Target, the hydrogenase maturation nickel metallochaperone HypA from an unclassified Bacillota bacterium (possibly a single domain): MHDTFLFENIKKEVFAICEKIEIKKLTKMNVSVYEDSHVNEETLYHCLKETNNPLIGQWTKVEVEYNNPERLTAIINQVEGESFETSI

Starting binder, a nanobody of 120 residues: QVKLQQSGGGLVQPGGSLRLSCAASESFNSNQTMGWYRQAPGNQRELVATITGGDTTKYADSVKGRFTISRDNAKNTVYLQMNNLEPGDTAVYYCNLLRRIGVNSPALYWGQGTQVTVSS

Predicted starting complex, target first:
Amino acid sequence: MHDTFLFENIKKEVFAICEKIEIKKLTKMNVSVYEDSHVNEETLYHCLKETNNPLIGQWTKVEVEYNNPERLTAIINQVEGESFETSI
Amino acid sequence: QVKLQQSGGGLVQPGGSLRLSCAASESFNSNQTMGWYRQAPGNQRELVATITGGDTTKYADSVKGRFTISRDNAKNTVYLQMNNLEPGDTAVYYCNLLRRIGVNSPALYWGQGTQVTVSS
């Protein structure tokens, strides 16, 4: 099974959600994928961090659940964050 | 952590009706907005209906007059009553909950999705 599309789809959807609800720092996300997926908390965090998007940082917690029977899609169960950055 | 558990989908003939349910693991309050979205194969997820904590409702033009969003705070559940279903309503339906956890801390939770298929 090729998971490259799954990583890209999760990334795109999470960033779109964060933009829509005006999250500036993503503090937590939870996603459901199929049982044998190569998507896990570490690999997904690295995929997100590689974008150099200021949403993602050491404050970001990624949780992955393996309870979605659909192999080609992920379910974003939750997104939590902070709605503005502190500028100093 | 809020969990959203969906039920009520299925296969129905054109002109039929279905009622979708979405139960939250925590009580609703006035600072929350719940909604229903749908996604057909090859399409982006689109808004169907929302209901605020103050019971203000909003509907996509394509479902006005046919769909009704409601909630039961005693059961921590939001509903989507779908009448006069058409093949174009075929999609996976997702509920969501937008709330604040703290000062300037929005959180968005999604249900697992429910398939609705309208076919003769």

The site comprised a target helix bearing Glu13, Ile17 and Ile21, and a neighboring strand running from Ile75 to Ser83 and on into the C-terminal tail. The binder lay along this strand, its Asn104, Pro106, Leu108 and Trp110 making backbone hydrogen bonds with the target's Ser83, Gly81, Val79 and Asn77, respectively. In the framework, Lys3 and Arg45 formed salt bridges with the target's Glu65 and Glu13. Residues are numbered sequentially along each chain, not by an antibody scheme. All structures and effects came from comparing computer predictions of the interface; nothing was measured.

The first trial made the substitution L98M in CDR3, where the binder's leucine rested against Ile21 of the target helix. The modelled interaction became much weaker, and the variant could not be placed reliably on the target. Methionine is also hydrophobic, but its longer, unbranched chain may have fitted this spot less well.

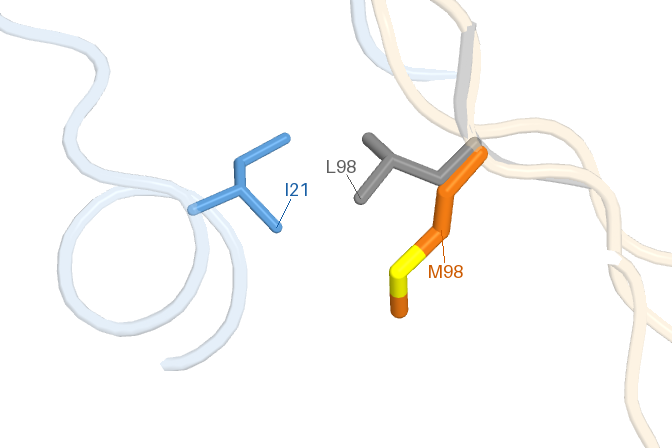
L98M beside target Ile21, with the old side chain in gray, the new one in orange and target residues in blue. The close-ups each come from a single predicted structure, whose polar contacts are dashed; some don't hold up in repeat predictions, and the text doesn't count them.

Trial 2 combined P106G and L108A. Besides bonding to the strand, Pro106 touched the target's Ile23 and Ser83, and Leu108 covered its Ile17 and Ile21. The result was a far weaker modelled interaction, with no dependable binding position. Both substitutions removed nonpolar surface, and glycine probably loosened the loop, but their effects could not be separated.

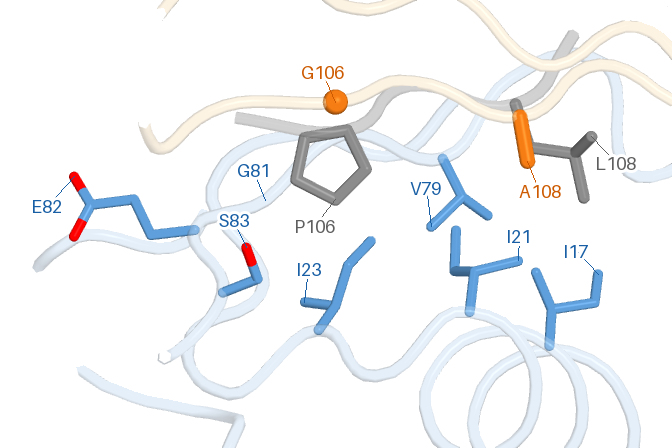
P106G and L108A near target Ile17, Ile21, Ile23, Val79 and Gly81.

In trial 3, I101Y replaced a CDR3 isoleucine that lay against the target's Glu80. The modelled interaction weakened. The variant's position was uncertain, so the idea that the ring was too bulky for this setting remained a guess.

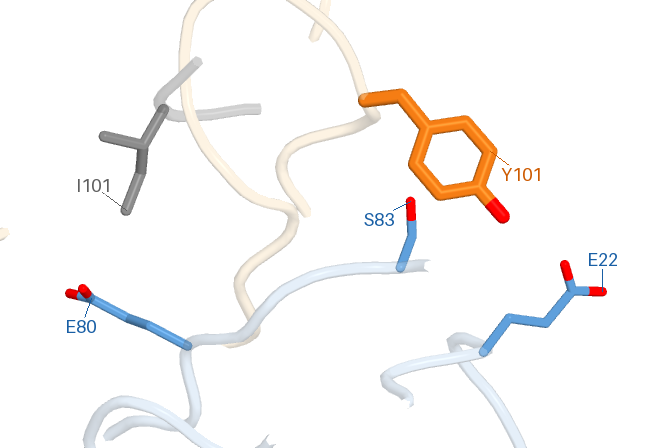
I101Y with target Glu22, Glu80 and Ser83.

Trial 4 changed the same Glu80 contact by I101V and added N104S. Asn104 had hydrogen-bonded to the target's Ser83 and leaned on its Phe84. This pair made the modelled interaction much weaker and left no trustworthy pose. Each new side chain was shorter and may have fallen short of its partner, though either could have caused the loss.

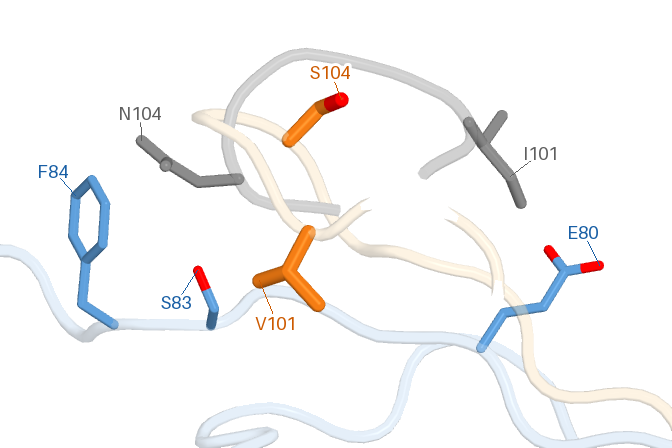
I101V and N104S with target Glu80, Ser83 and Phe84.

Trial 5 introduced P106F and Y109F. The proline sat by the target's Ile23 and Ser83, while Tyr109 touched its Gln78 and hydrogen-bonded to Glu80. The modelled interaction grew weaker, and the binder's placement became unclear. Phenylalanine at 109 lacked the tyrosine hydroxyl, and at 106 it may have been too large; neither explanation was tested alone.

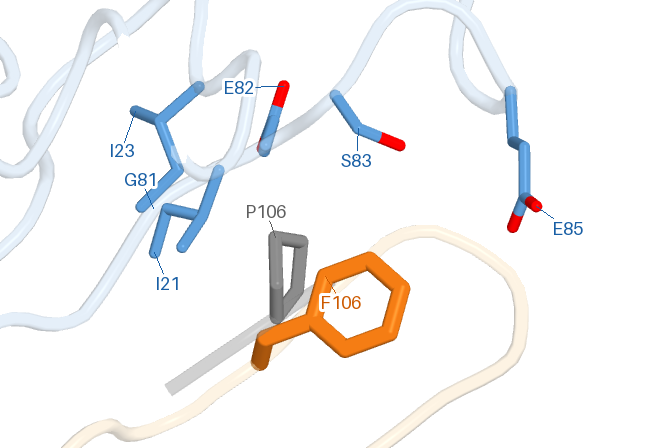
P106F among target Ile21, Ile23, Gly81 and Ser83.

Trial 6 made P106L alone, again replacing the proline that met the target's Ile23, Gly81 and Ser83. The modelled interaction became much stronger, and this variant became the running best. Leu106 kept the backbone bond to Gly81 and nestled against Ser83 and Ile88, the target's terminal residue. The binder's Leu98 also met Ile88, and its Thr33 and Arg100 hydrogen-bonded to the backbone of Ile88 and Thr86, respectively. The contact of Leu98 with Ile21 and the bond from Tyr109 to Glu80 were lost. Leucine probably supplied a hydrophobic surface on which the tail could settle, and unlike proline it has a backbone NH available for strand pairing.

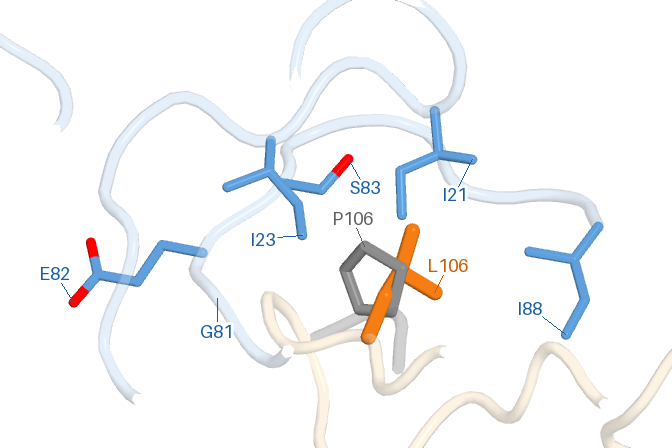
P106L with target Ile21, Ile23, Gly81, Ser83 and Ile88.

Trial 7 applied L106N and A107D to this design, in which Leu106 contacted the target's Ser83 and Ile88 and Ala107 lay against its Glu80. A much weaker modelled interaction followed, without a well-defined pose. Asparagine offered little hydrophobic surface to Ile88, and aspartate would have brought negative charge close to Glu80. Either could have been responsible.

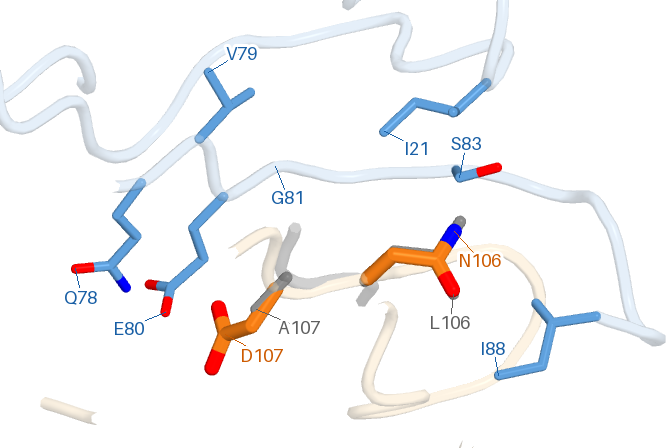
L106N and A107D near target Glu80, Gly81, Ser83 and Ile88.

Trial 8 joined N31T and T33I in CDR1 with R100L in CDR3. Asn31 only grazed the target's Ile88, whereas Thr33 and Arg100 hydrogen-bonded to the backbone of the tail. The modelled interaction weakened sharply, and no reliable complex emerged. Isoleucine and leucine side chains cannot form hydrogen bonds, which may have released the tail, although no substitution was isolated.

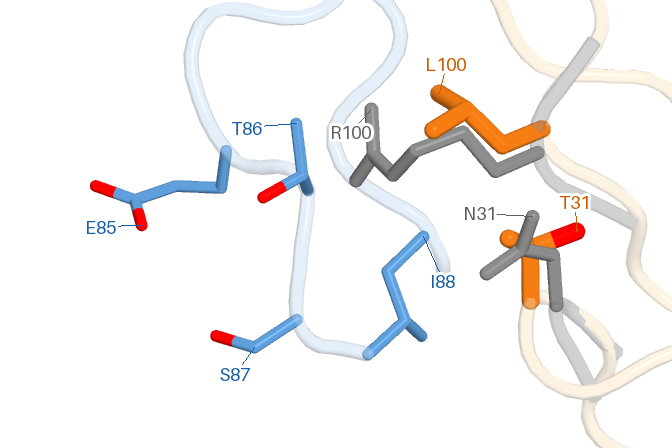
R100L and N31T beside the target tail, Glu85 to Ile88.

Trial 9 tested N104G, at the residue that paired with the target's Ser83 and touched its Phe84. The modelled interaction was much weaker. Gly104 retained the backbone bond but lost the Phe84 contact, and in this design apparently nothing compensated for that loss or for the added flexibility.

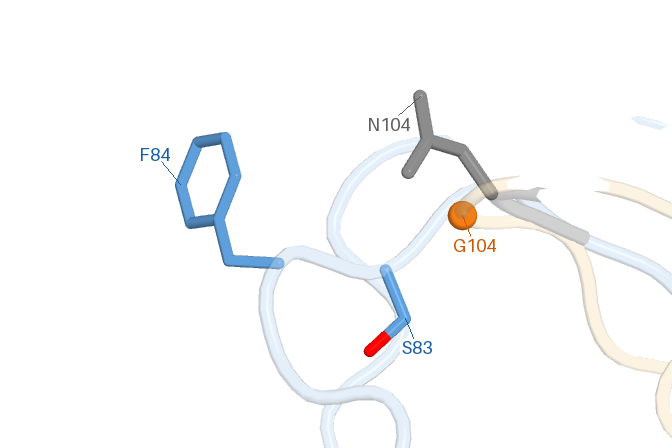
N104G with target Ser83 and Phe84.

In trial 10, L98D replaced the leucine that now rested on the target's Ile88. It left the modelled interaction far weaker and the binding position unresolved. A carboxylate is costly to bury beside a hydrocarbon side chain, which was a plausible cause.

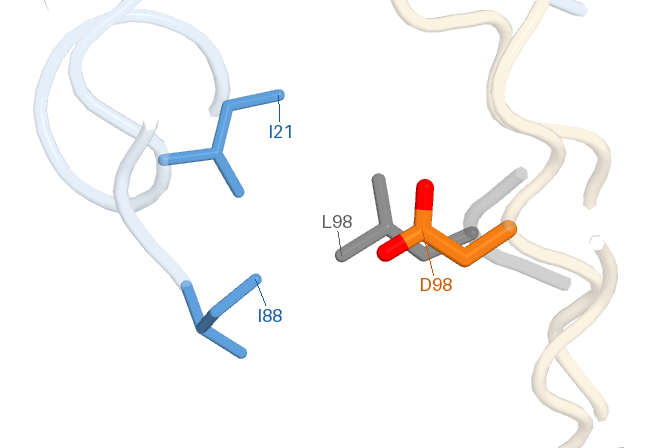
L98D with target Ile21 and Ile88.

Trial 11 exchanged the same Ile88 contact for a longer side chain, by L98E. The modelled interaction again weakened greatly. Glu98 found no lasting partner, the bonds from Thr33 and Arg100 to the target's tail disappeared, and Leu106 left Ser83. New contacts, including hydrogen bonds from the binder's Gln39 and Arg45 to the target's Glu13 and Lys20, did not make up the difference. Together, the two acidic variants suggested that negative charge was unwelcome here.

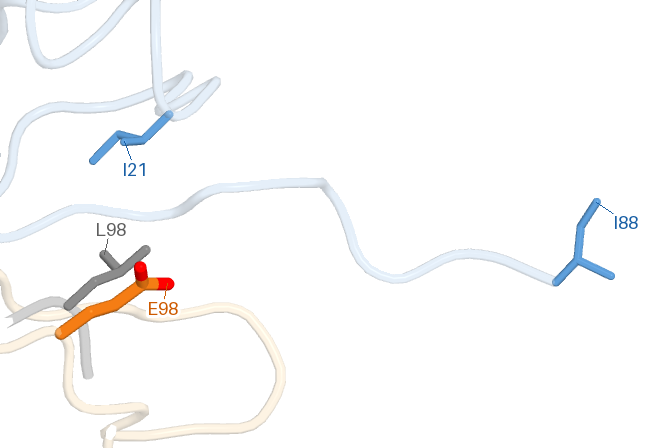
L98E with target Ile21 and Ile88.

Trial 12 combined N104G, S105Y and L108S. Asn104 touched the target's Phe84, Ser105 merely brushed its Gly81 and Ser83, and Leu108 lay on its Ile21. The modelled interaction grew much stronger, giving a new running best. Tyr105 stretched across the target's Glu80, Gly81 and Glu82 and hydrogen-bonded to Thr27 and Glu80, while Gly104 and Ser108 kept their backbone bonds. In the framework, Gln39, Gln44 and Arg45 gained contacts with the target's Glu13, Ala16 and Lys20, respectively. Thr33 and Leu98 lost Ile88, and Gln1 no longer leaned on the target's Gln78. Because N104G alone had been harmful, the gain evidently required one or both of the other substitutions. The tyrosine, with a ring to cover the strand and a hydroxyl to bond, was an attractive but unproven explanation.

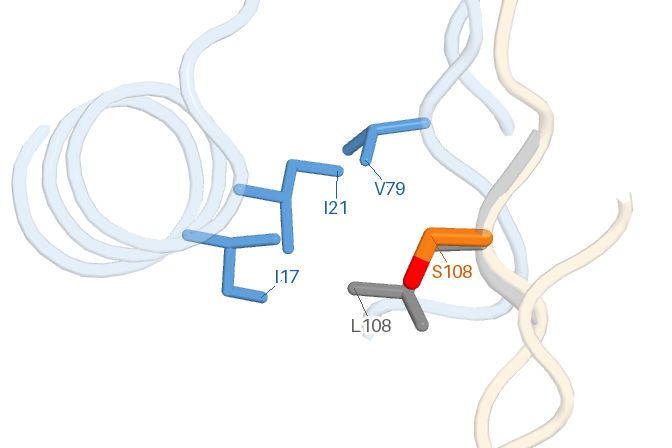
L108S with target Ile17, Ile21 and Val79.

Trial 13 made V103N, where the binder's valine sat against the target's Thr86. The modelled interaction was essentially unchanged, and the substitution was not kept. Asn103 only skimmed Thr86, suggesting that this contact contributed little.

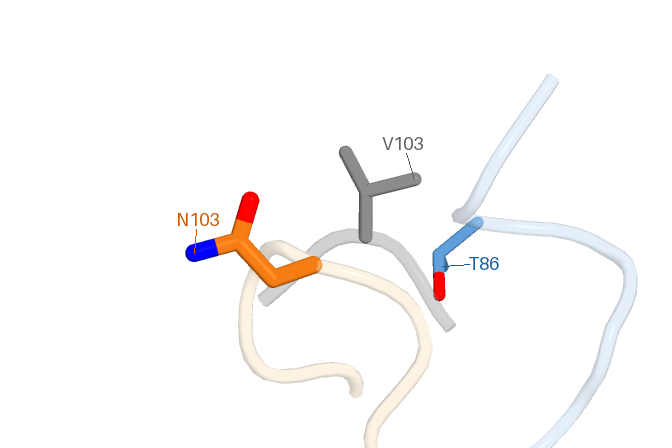
V103N beside target Thr86.

Trial 14 brought together I101Y, Y105H and L106T. Ile101 had no persistent target contact by this stage, Tyr105 bonded to the target's Thr27 and Glu80, and Leu106 rested on its Ser83. The modelled interaction fell to a much weaker level. The binder shifted, putting Tyr101 against the target's Ile21 and His105 against Ile17, while Thr106 kept only the backbone bond to Gly81. Losing the side-chain contacts at both 105 and 106 may have let the loop slip.

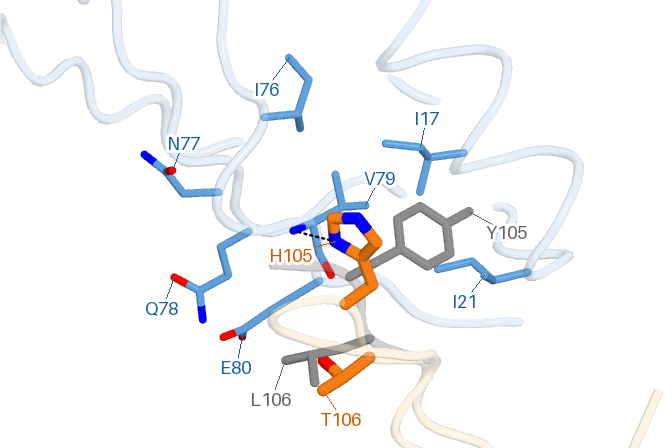
Y105H and L106T near target Ile17, Ile21 and Ile76 to Glu80, with the old binder laid onto the new pose.

Trial 15 paired G104L with Y105T. The glycine made only its backbone bond to the target's Ser83, whereas the tyrosine spanned Glu80 to Glu82 and reached Thr27. The modelled interaction became weaker. Leu104 gained contact with Ser83 and Phe84, and the binder's Leu98 and Ile101 regained partners, but Thr105 scarcely reached the strand and lacked the tyrosine's hydrogen bonds. This was consistent with an important role for Tyr105, without isolating it.

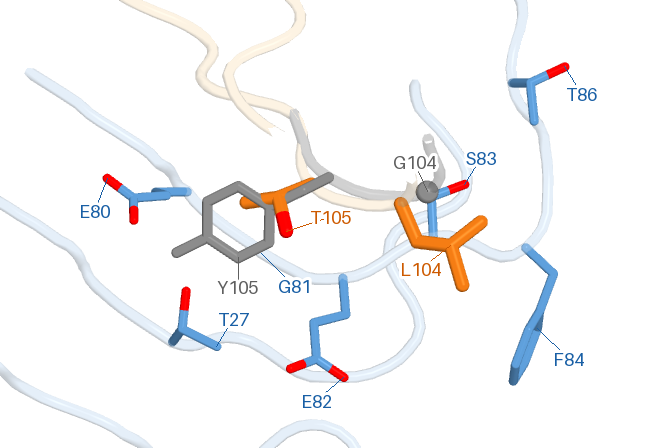
G104L and Y105T with target Thr27 and Glu80 to Phe84.

In trial 16, I101L and V103P replaced an isoleucine with no stable partner and a valine that touched the target's Thr86. The modelled interaction strengthened, and the pair entered the running best. Leu101 lay against the target's Glu80, while Pro103 made no regular contact. Leucine's different branching may have improved the fit, or proline may have stiffened the loop in a useful shape.

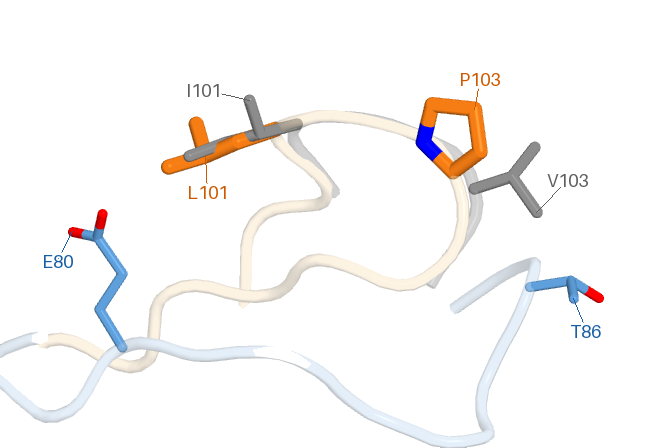
I101L and V103P with target Glu80 and Thr86.

Trial 17 tried L98N, with Leu98 now touching both Ile21 and Ile88 of the target. The modelled interaction stayed about the same, so leucine was retained. Asn98 met both isoleucines only lightly, and the binder's Leu106 traded Ser83 for Ile21, perhaps compensating. Position 98 thus did not strictly need a hydrophobic residue in this design, although the earlier substitutions there had been made in different backgrounds.

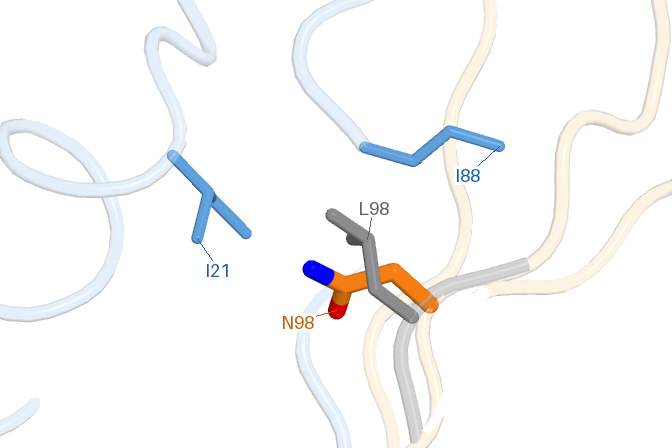
L98N with target Ile21 and Ile88.

Trial 18 made G104N and S108L, restoring the starting residues where glycine and serine bonded through their backbones to the target's Ser83 and Val79. The modelled interaction became far weaker. Both backbone bonds survived, Asn104 gained a hydrogen bond to the backbone of the target's Glu85, and Leu108 returned to Ile21. However, the binder's Gln39 lost its bond to Glu13, and its Gln112 left Ile75. A small residue at one or both positions may have allowed the framework to sit closer to the target.

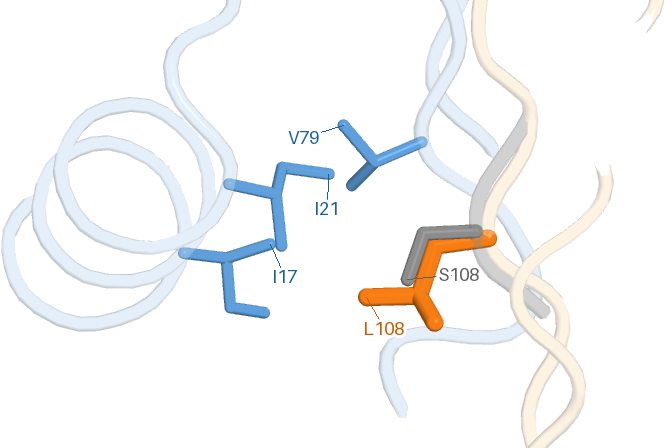
S108L with target Ile17, Ile21 and Val79.

The overall best was the design from trial 16, carrying I101L, V103P, N104G, S105Y, P106L and L108S. Its interface was predicted with confidence, and its modelled interaction was much stronger than that of the starting binder.

Final sequence: QVKLQQSGGGLVQPGGSLRLSCAASESFNSNQTMGWYRQAPGNQRELVATITGGDTTKYADSVKGRFTISRDNAKNTVYLQMNNLEPGDTAVYYCNLLRRLGPGYLASYWGQGTQVTVSS

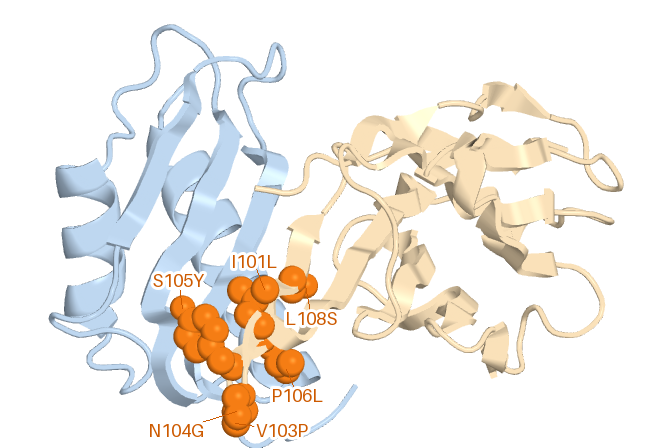
The final complex, with the target in pale blue, the binder in pale orange and the side chains that differ from the start as orange spheres.

For this target, the predictions favored a binder whose positions 104, 106, 108 and 110 paired through the backbone with Ser83, Gly81, Val79 and Asn77. The clearest side-chain preference was for leucine at 106, against the target's Ser83 and Ile88. Tyrosine at 105, reaching Thr27 and Glu80, was favored together with small residues at 104 and 108, as was leucine at 101 together with proline at 103. Position 98, by the target's Ile21 and Ile88, suited leucine and, in the best design, tolerated asparagine. The framework supplied untested supporting contacts: Lys3 and Arg45 with the target's Glu65 and Glu13, Gln39 with Glu13, and Trp110 with Ile17. The predictions disfavored acidic residues or methionine at 98, tyrosine at 101, glycine at 104 without its accompanying substitutions, and combinations that removed Tyr105 or Leu106.